The target is an AlpA family phage regulatory protein from Chromatiaceae.

Target sequence: MHTPATPRRYLRERALAEHLSVHRSTLRRWVARGLMPAPIRLGLRTVVWDAEEIEHWQAARAAAPRGQPE

Starting antibody Fv, numbered sequentially along each chain: VH: QVQLQESGPGLVKPSETLSLTCTVSGGSLSGAFQHWGWIRQPPGKGLEWIGSIFHSTLPIYNPSLKSRVTISVDTSKNQFSLKMNSMTAADTAVYYCARAEYFPYDEYTDEDSNEIDYWGQGTLVTVSS VL: QSALTQPPSVSGAPGQRVAISCTGSSANIEDIDVVHWYQQLPRTAPKLLIYGNSNRPSGVPDRFSGSQSGTSASLVITGLQPEDEADYFCQSEDESLDALVFGTGTKVTVL

All structures and effects described here are computed predictions, not measurements.

## Mutant 1: L:E95->D

Scoring places L:E95->D level with the baseline, the best design so far, in predicted binding. (H: and L: mark the antibody's heavy and light chains; unprefixed residues are the target's.) The starting design has no reliable pose, and the shorter acid in CDR-L3 finds no consistent partner. The baseline stays.

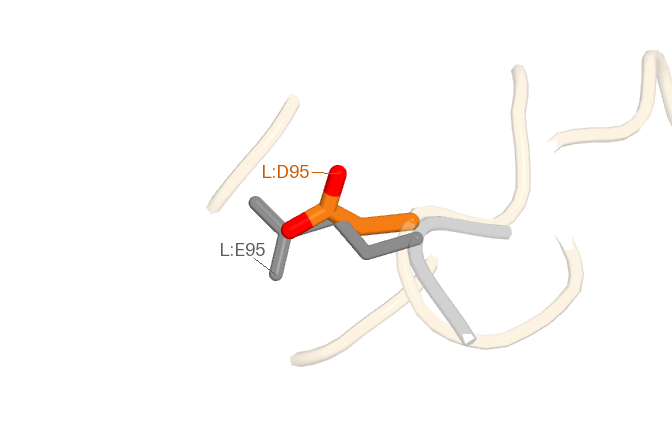
L:E95->D, with the old side chain gray and the new one orange; target residues, blue in these close-ups, are too distant to appear. Throughout, dashed lines are the polar contacts of just the one model drawn; the text goes by what most predictions agree on, which may be fewer bonds.

## Mutant 2: H:T109->P, L:I32->Y, L:L100->H

These three mutations bring no predicted change in binding. They alter CDR-H3, CDR-L1 and CDR-L3, but the pose remains uncertain, leaving no contacts to interpret. None is kept.

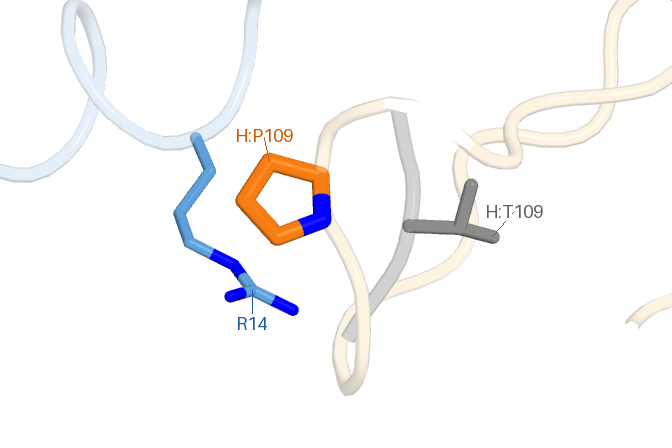
H:T109->P near R14.

## Mutant 3: H:Y102->L

The predicted effect of H:Y102->L on binding is favorable. A defined pose now emerges, with the backbone of this CDR-H3 residue hydrogen bonding to R28. That bond needs no particular side chain, so the smaller leucine may help indirectly by letting the loop settle. This becomes the baseline.

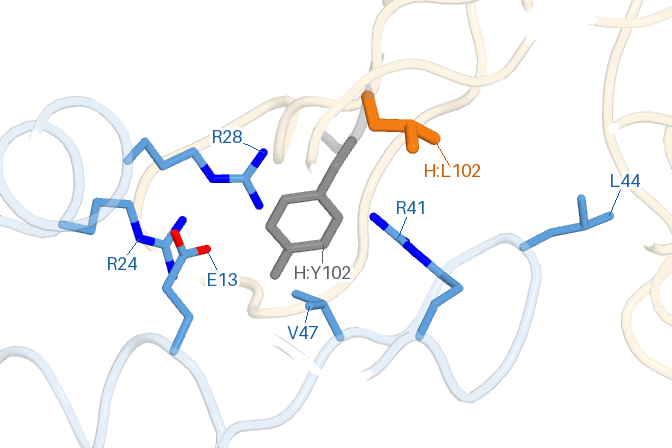
H:Y102->L near R24, R28 and R41.

## Mutant 4: H:D106->Y, H:T109->R, L:A99->W

This mutant shows a large loss in predicted affinity. In the baseline, H:D106 and H:T109 hydrogen bond to R24 through their backbones, while L:A99 only grazes L44. Afterward no reliable pose remains. Added bulk, or positive charge near an arginine, could be responsible, but the mutations cannot be separated. All are discarded.

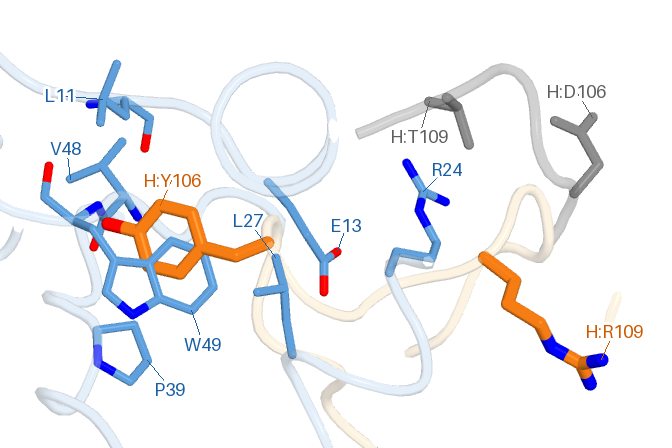
H:D106->Y and H:T109->R, overlaid on the baseline pose near E13, R24 and W49.

## Mutant 5: H:F33->L

Scoring puts H:F33->L below the baseline in predicted binding. The CDR-H1 phenylalanine rests against R28, V31 and W49; with leucine, the pose becomes uncertain. Leucine is also hydrophobic, so the loss suggests that the ring's size and flat shape matter. H:F33 stays.

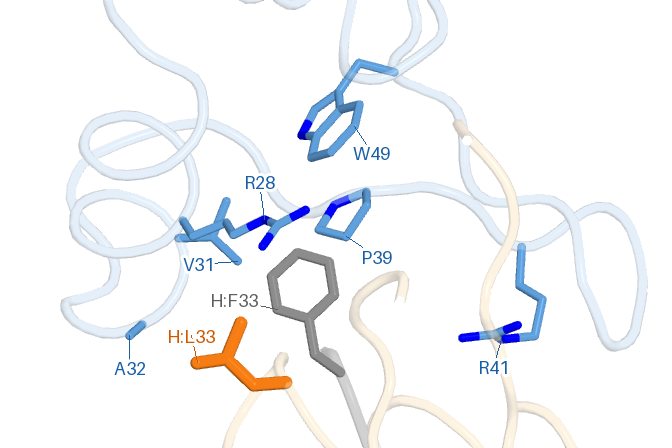
H:F33->L near R28, V31 and W49.

## Mutant 6: H:F54->Y

Predicted binding is essentially unchanged by H:F54->Y. In CDR-H2, phenylalanine contacts R41 and L44, whereas tyrosine keeps only R41. Elsewhere, H:H35 gains packing against L44 and H:D110 loses its salt bridge to R24, among other shifts. Gains and losses apparently balance, and the baseline stands.

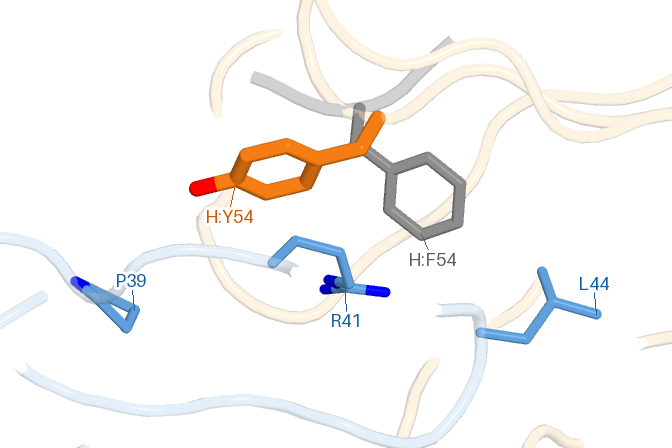
H:F54->Y near P39, R41 and L44.

## Mutant 7: H:D110->W

The modelled effect of H:D110->W is strongly detrimental. This CDR-H3 aspartate lies against R12 and R14, hydrogen bonds to the R14 backbone and forms a salt bridge with R24. A small acid suits such basic surroundings. Tryptophan removes the charge and adds bulk, which probably explains why no dependable pose survives. H:D110 is retained.

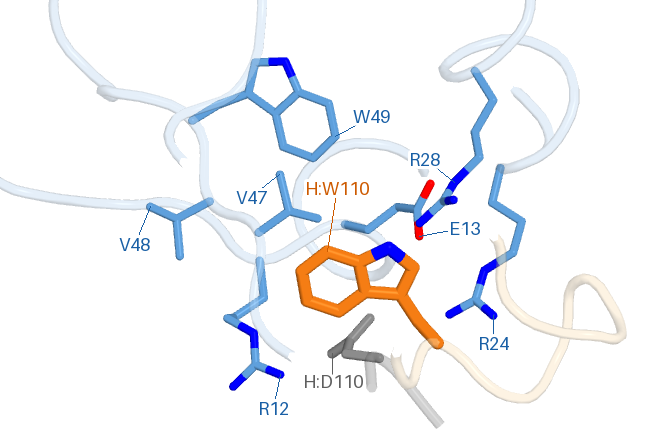
H:D110->W, overlaid on the baseline pose near R12, E13 and R24.

## Mutant 8: H:F33->W, H:N114->G, L:E93->R

Together these give a large drop in predicted affinity, and the pose is no longer defined. They enlarge the ring that meets R28, V31 and W49, remove an asparagine that hydrogen bonds to the L44 backbone, and reverse the charge of a salt-bridge partner of R45. Each is a plausible cause, and none is carried forward.

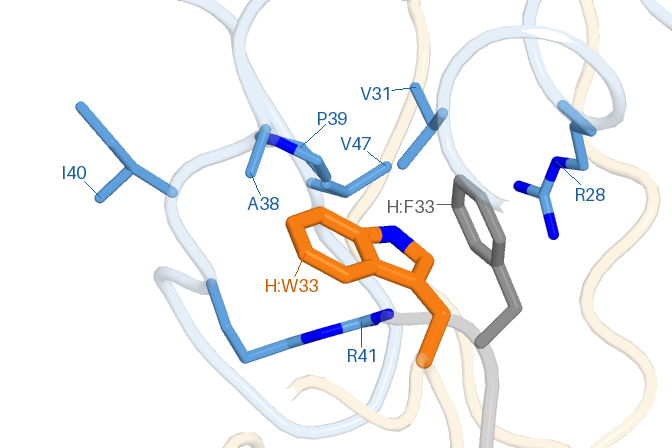
H:F33->W, overlaid on the baseline pose near R28, V31 and P39.

## Mutant 9: H:D112->Y

Scoring leaves H:D112->Y level with the baseline in predicted binding. The CDR-H3 aspartate forms salt bridges with R28 and R41 but sits close to the like charge of E13. Tyrosine gives up the bridges, hydrogen bonds to E13 and packs against E13, R45 and V47, preserving backbone bonding to R45. This looks like an even trade at a site of mixed charge. The baseline keeps aspartate.

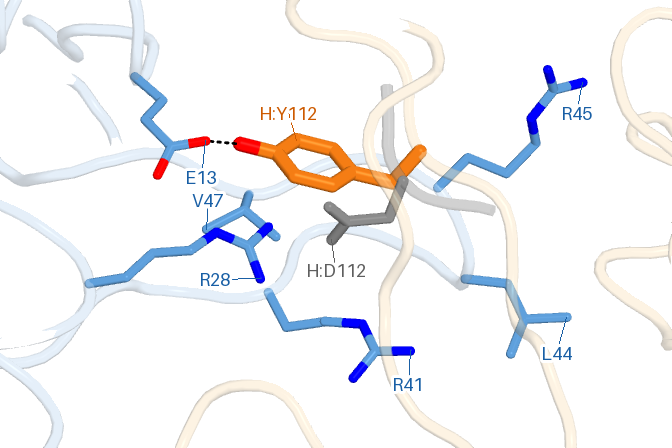
H:D112->Y near E13, R28, R41 and R45.

## Mutant 10: H:P104->S

Predicted binding increases with H:P104->S. Proline in CDR-H3 leans against R24 and R28, while serine hydrogen bonds to R24. Elsewhere, H:F33 picks up V47, H:F54 reaches G43 and H:E107 meets H23, though a few other contacts lapse. The new bond and a less constrained backbone may both contribute. This is the new baseline.

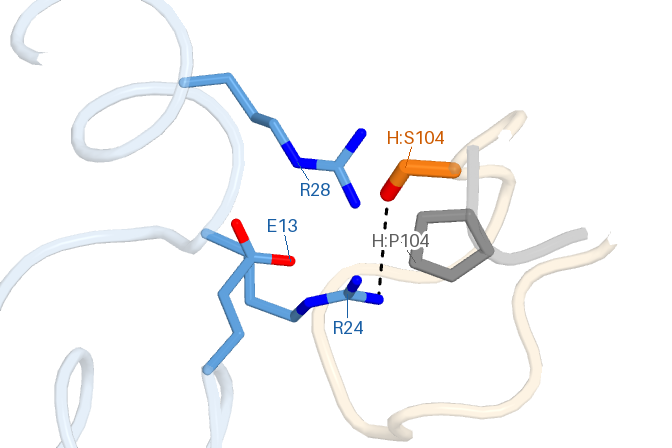
H:P104->S near E13, R24 and R28.

## Mutant 11: H:E107->H, L:E95->Q

The computed effect of this pair is strongly detrimental. H:E107 lies against H23 and R24 and hydrogen bonds to the R24 backbone; L:E95 forms a salt bridge with R45. Both mutations remove a negative charge beside an arginine, a possible reason the pose becomes unreliable, though their shares are unknown. Both glutamates stay.

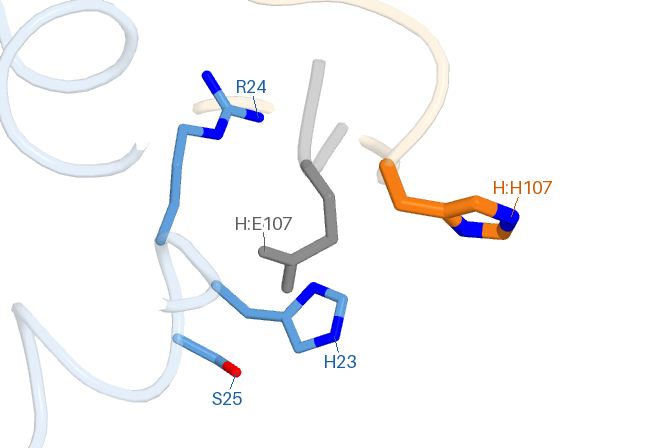
H:E107->H near H23, R24 and S25.

## Mutant 12: H:F33->N

H:F33->N gives a large loss in predicted affinity. The ring spans R28, V31, V47 and W49, and with asparagine no trustworthy pose is found. A small polar amide probably cannot cover this largely hydrophobic patch. The baseline is unchanged.

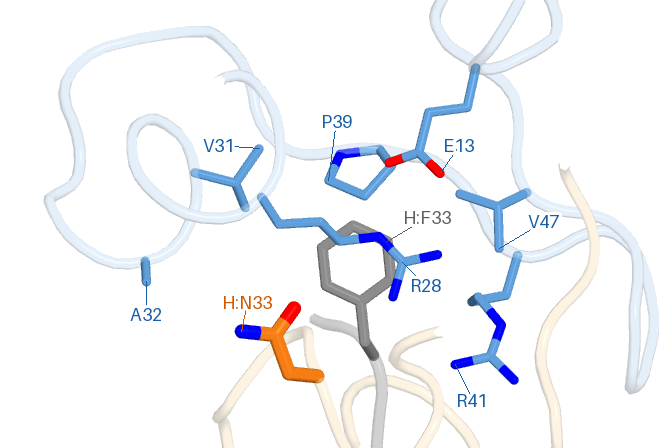
H:F33->N, overlaid on the baseline pose near R28, V31 and V47.

## Mutant 13: H:H35->E

Scoring places H:H35->E far below the baseline in predicted binding. The CDR-H1 histidine packs against L44; glutamate leaves the pose uncertain. Burying a carboxylate beside leucine is probably costly, even on an arginine-rich target. Histidine stays.

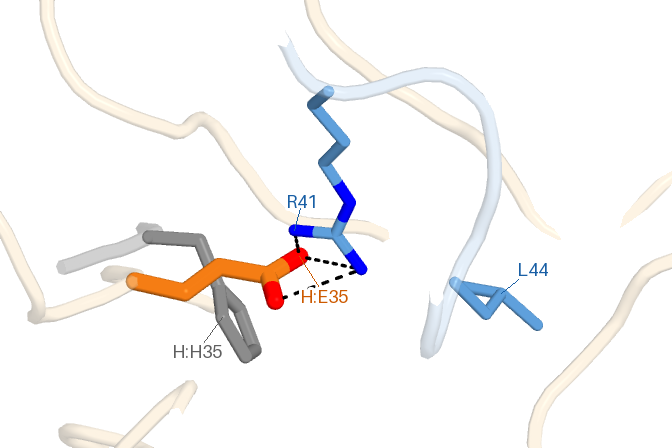
H:H35->E near R41 and L44.

## Mutant 14: H:F33->I, H:D106->Y, H:N114->S

Predicted binding falls sharply with these mutations. They replace the ring on the V31 patch, a residue whose backbone bonds to R24, and the asparagine that bonds to the L44 backbone. No reliable pose remains. The result fits a need for a ring at H:33, but also a cost of H:D106->Y, which mutant 4 shares. All three are dropped.

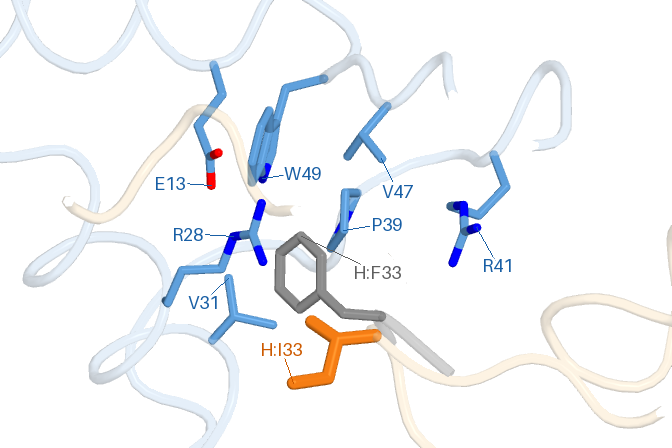
H:F33->I, overlaid on the baseline pose near R28, V31, V47 and W49.

## Mutant 15: H:F33->Y, H:F54->S

The predicted effect of this pair is favorable. Tyrosine keeps the ring against R28, V31 and V47, exchanges W49 for P39 and adds a hydrogen bond to E13. H:S54 merely brushes R41, giving up phenylalanine's packing on R41, G43 and L44. R41 also gains hydrogen bonds from H:Q34 and H:N114 and loses one from H:A32. The tyrosine hydroxyl is an appealing explanation, but neither mutation is tested alone. Both enter the baseline.

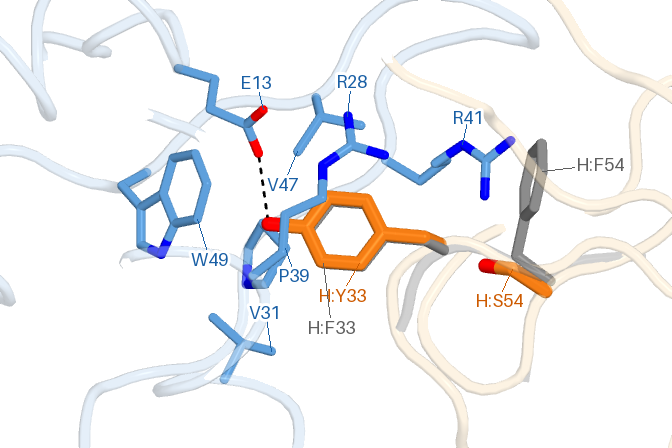
H:F33->Y and H:F54->S near E13, R28, V31 and R41.

## Mutant 16: H:D110->L, H:D112->H

This mutant shows a large loss in computed affinity. The aspartates' salt bridges to R24 and R28 disappear and the pose shifts: H:L110 now meets R28 rather than R12 and R14, H:H112 packs against R45, and H:Y33 loses its bond to E13. Mutants 7 and 9 point toward H:D110 as the more sensitive position, although this pair cannot establish that. Neither mutation is kept.

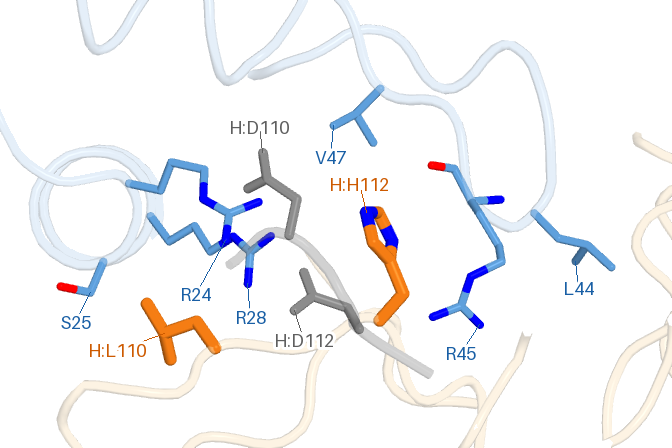
H:D110->L and H:D112->H near R24, R28 and R45, with the old binder overlaid on the new pose.

## Mutant 17: H:S54->F, H:T57->G, H:Y108->S

Scoring places these mutations above the baseline in predicted binding. The restored H:F54 covers R41, G43 and L44, where serine made little contact. H:G57 gives up threonine's packing on R41. In CDR-H3, H:Y108 only skims R14, whereas H:S108 hydrogen bonds to it through the backbone. R41 again bonds to H:A32 instead of H:Q34 and H:N114. Credit cannot be divided, and all three are kept.

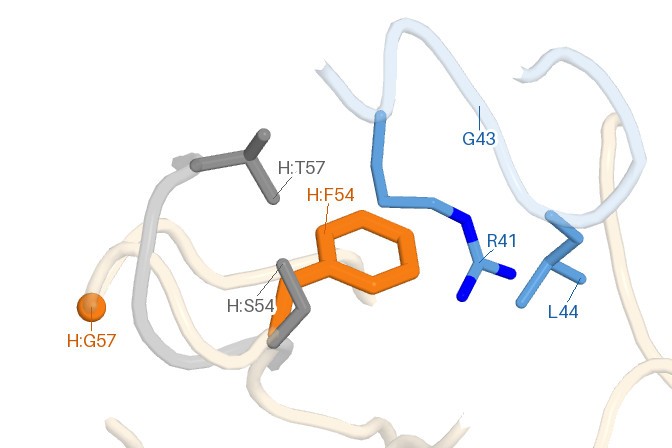
H:S54->F and H:T57->G near R41, G43 and L44.

## What the target wants

Mutant 17 is the best design overall, with a confidently modelled interface and far better predicted binding than the start. It carries H:F33->Y, H:T57->G, H:Y102->L, H:P104->S and H:Y108->S.

Final sequence: VH: QVQLQESGPGLVKPSETLSLTCTVSGGSLSGAYQHWGWIRQPPGKGLEWIGSIFHSGLPIYNPSLKSRVTISVDTSKNQFSLKMNSMTAADTAVYYCARAELFSYDESTDEDSNEIDYWGQGTLVTVSS VL: QSALTQPPSVSGAPGQRVAISCTGSSANIEDIDVVHWYQQLPRTAPKLLIYGNSNRPSGVPDRFSGSQSGTSASLVITGLQPEDEADYFCQSEDESLDALVFGTGTKVTVL

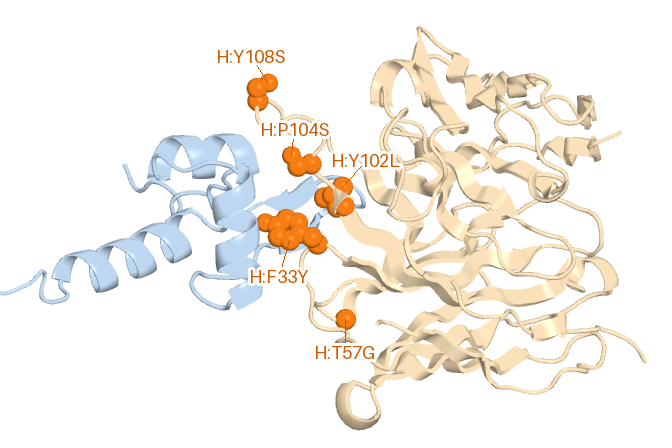
The final complex, with the target pale blue, the binder pale orange and side chains that differ from the start as orange spheres.

Against R12, R14, R24 and R28, the predictions favor a CDR-H3 rich in small polar and acidic side chains, with backbone groups available for hydrogen bonds. The best-supported choices are aspartate at H:110, serine at H:104 and leucine at H:102. H:112 accepts either aspartate or tyrosine. Glutamates at H:107 and L:95, beside R24 and R45, also look worth keeping, though the evidence comes from a double mutant.

The patch around R28, V31 and V47 favors phenylalanine or tyrosine at H:33, with tyrosine also reaching E13. Around G43 and L44, the final model relies on packing by H:H35, H:F54 and neighbors such as H:I60 and L:L100, although H:54 tolerates other residues.

The predictions argue against removing the ring at H:33, replacing H:D110 with a bulky hydrophobe, or placing an acid at H:35. Negative charge appears useful where it meets an arginine and costly where it faces L44.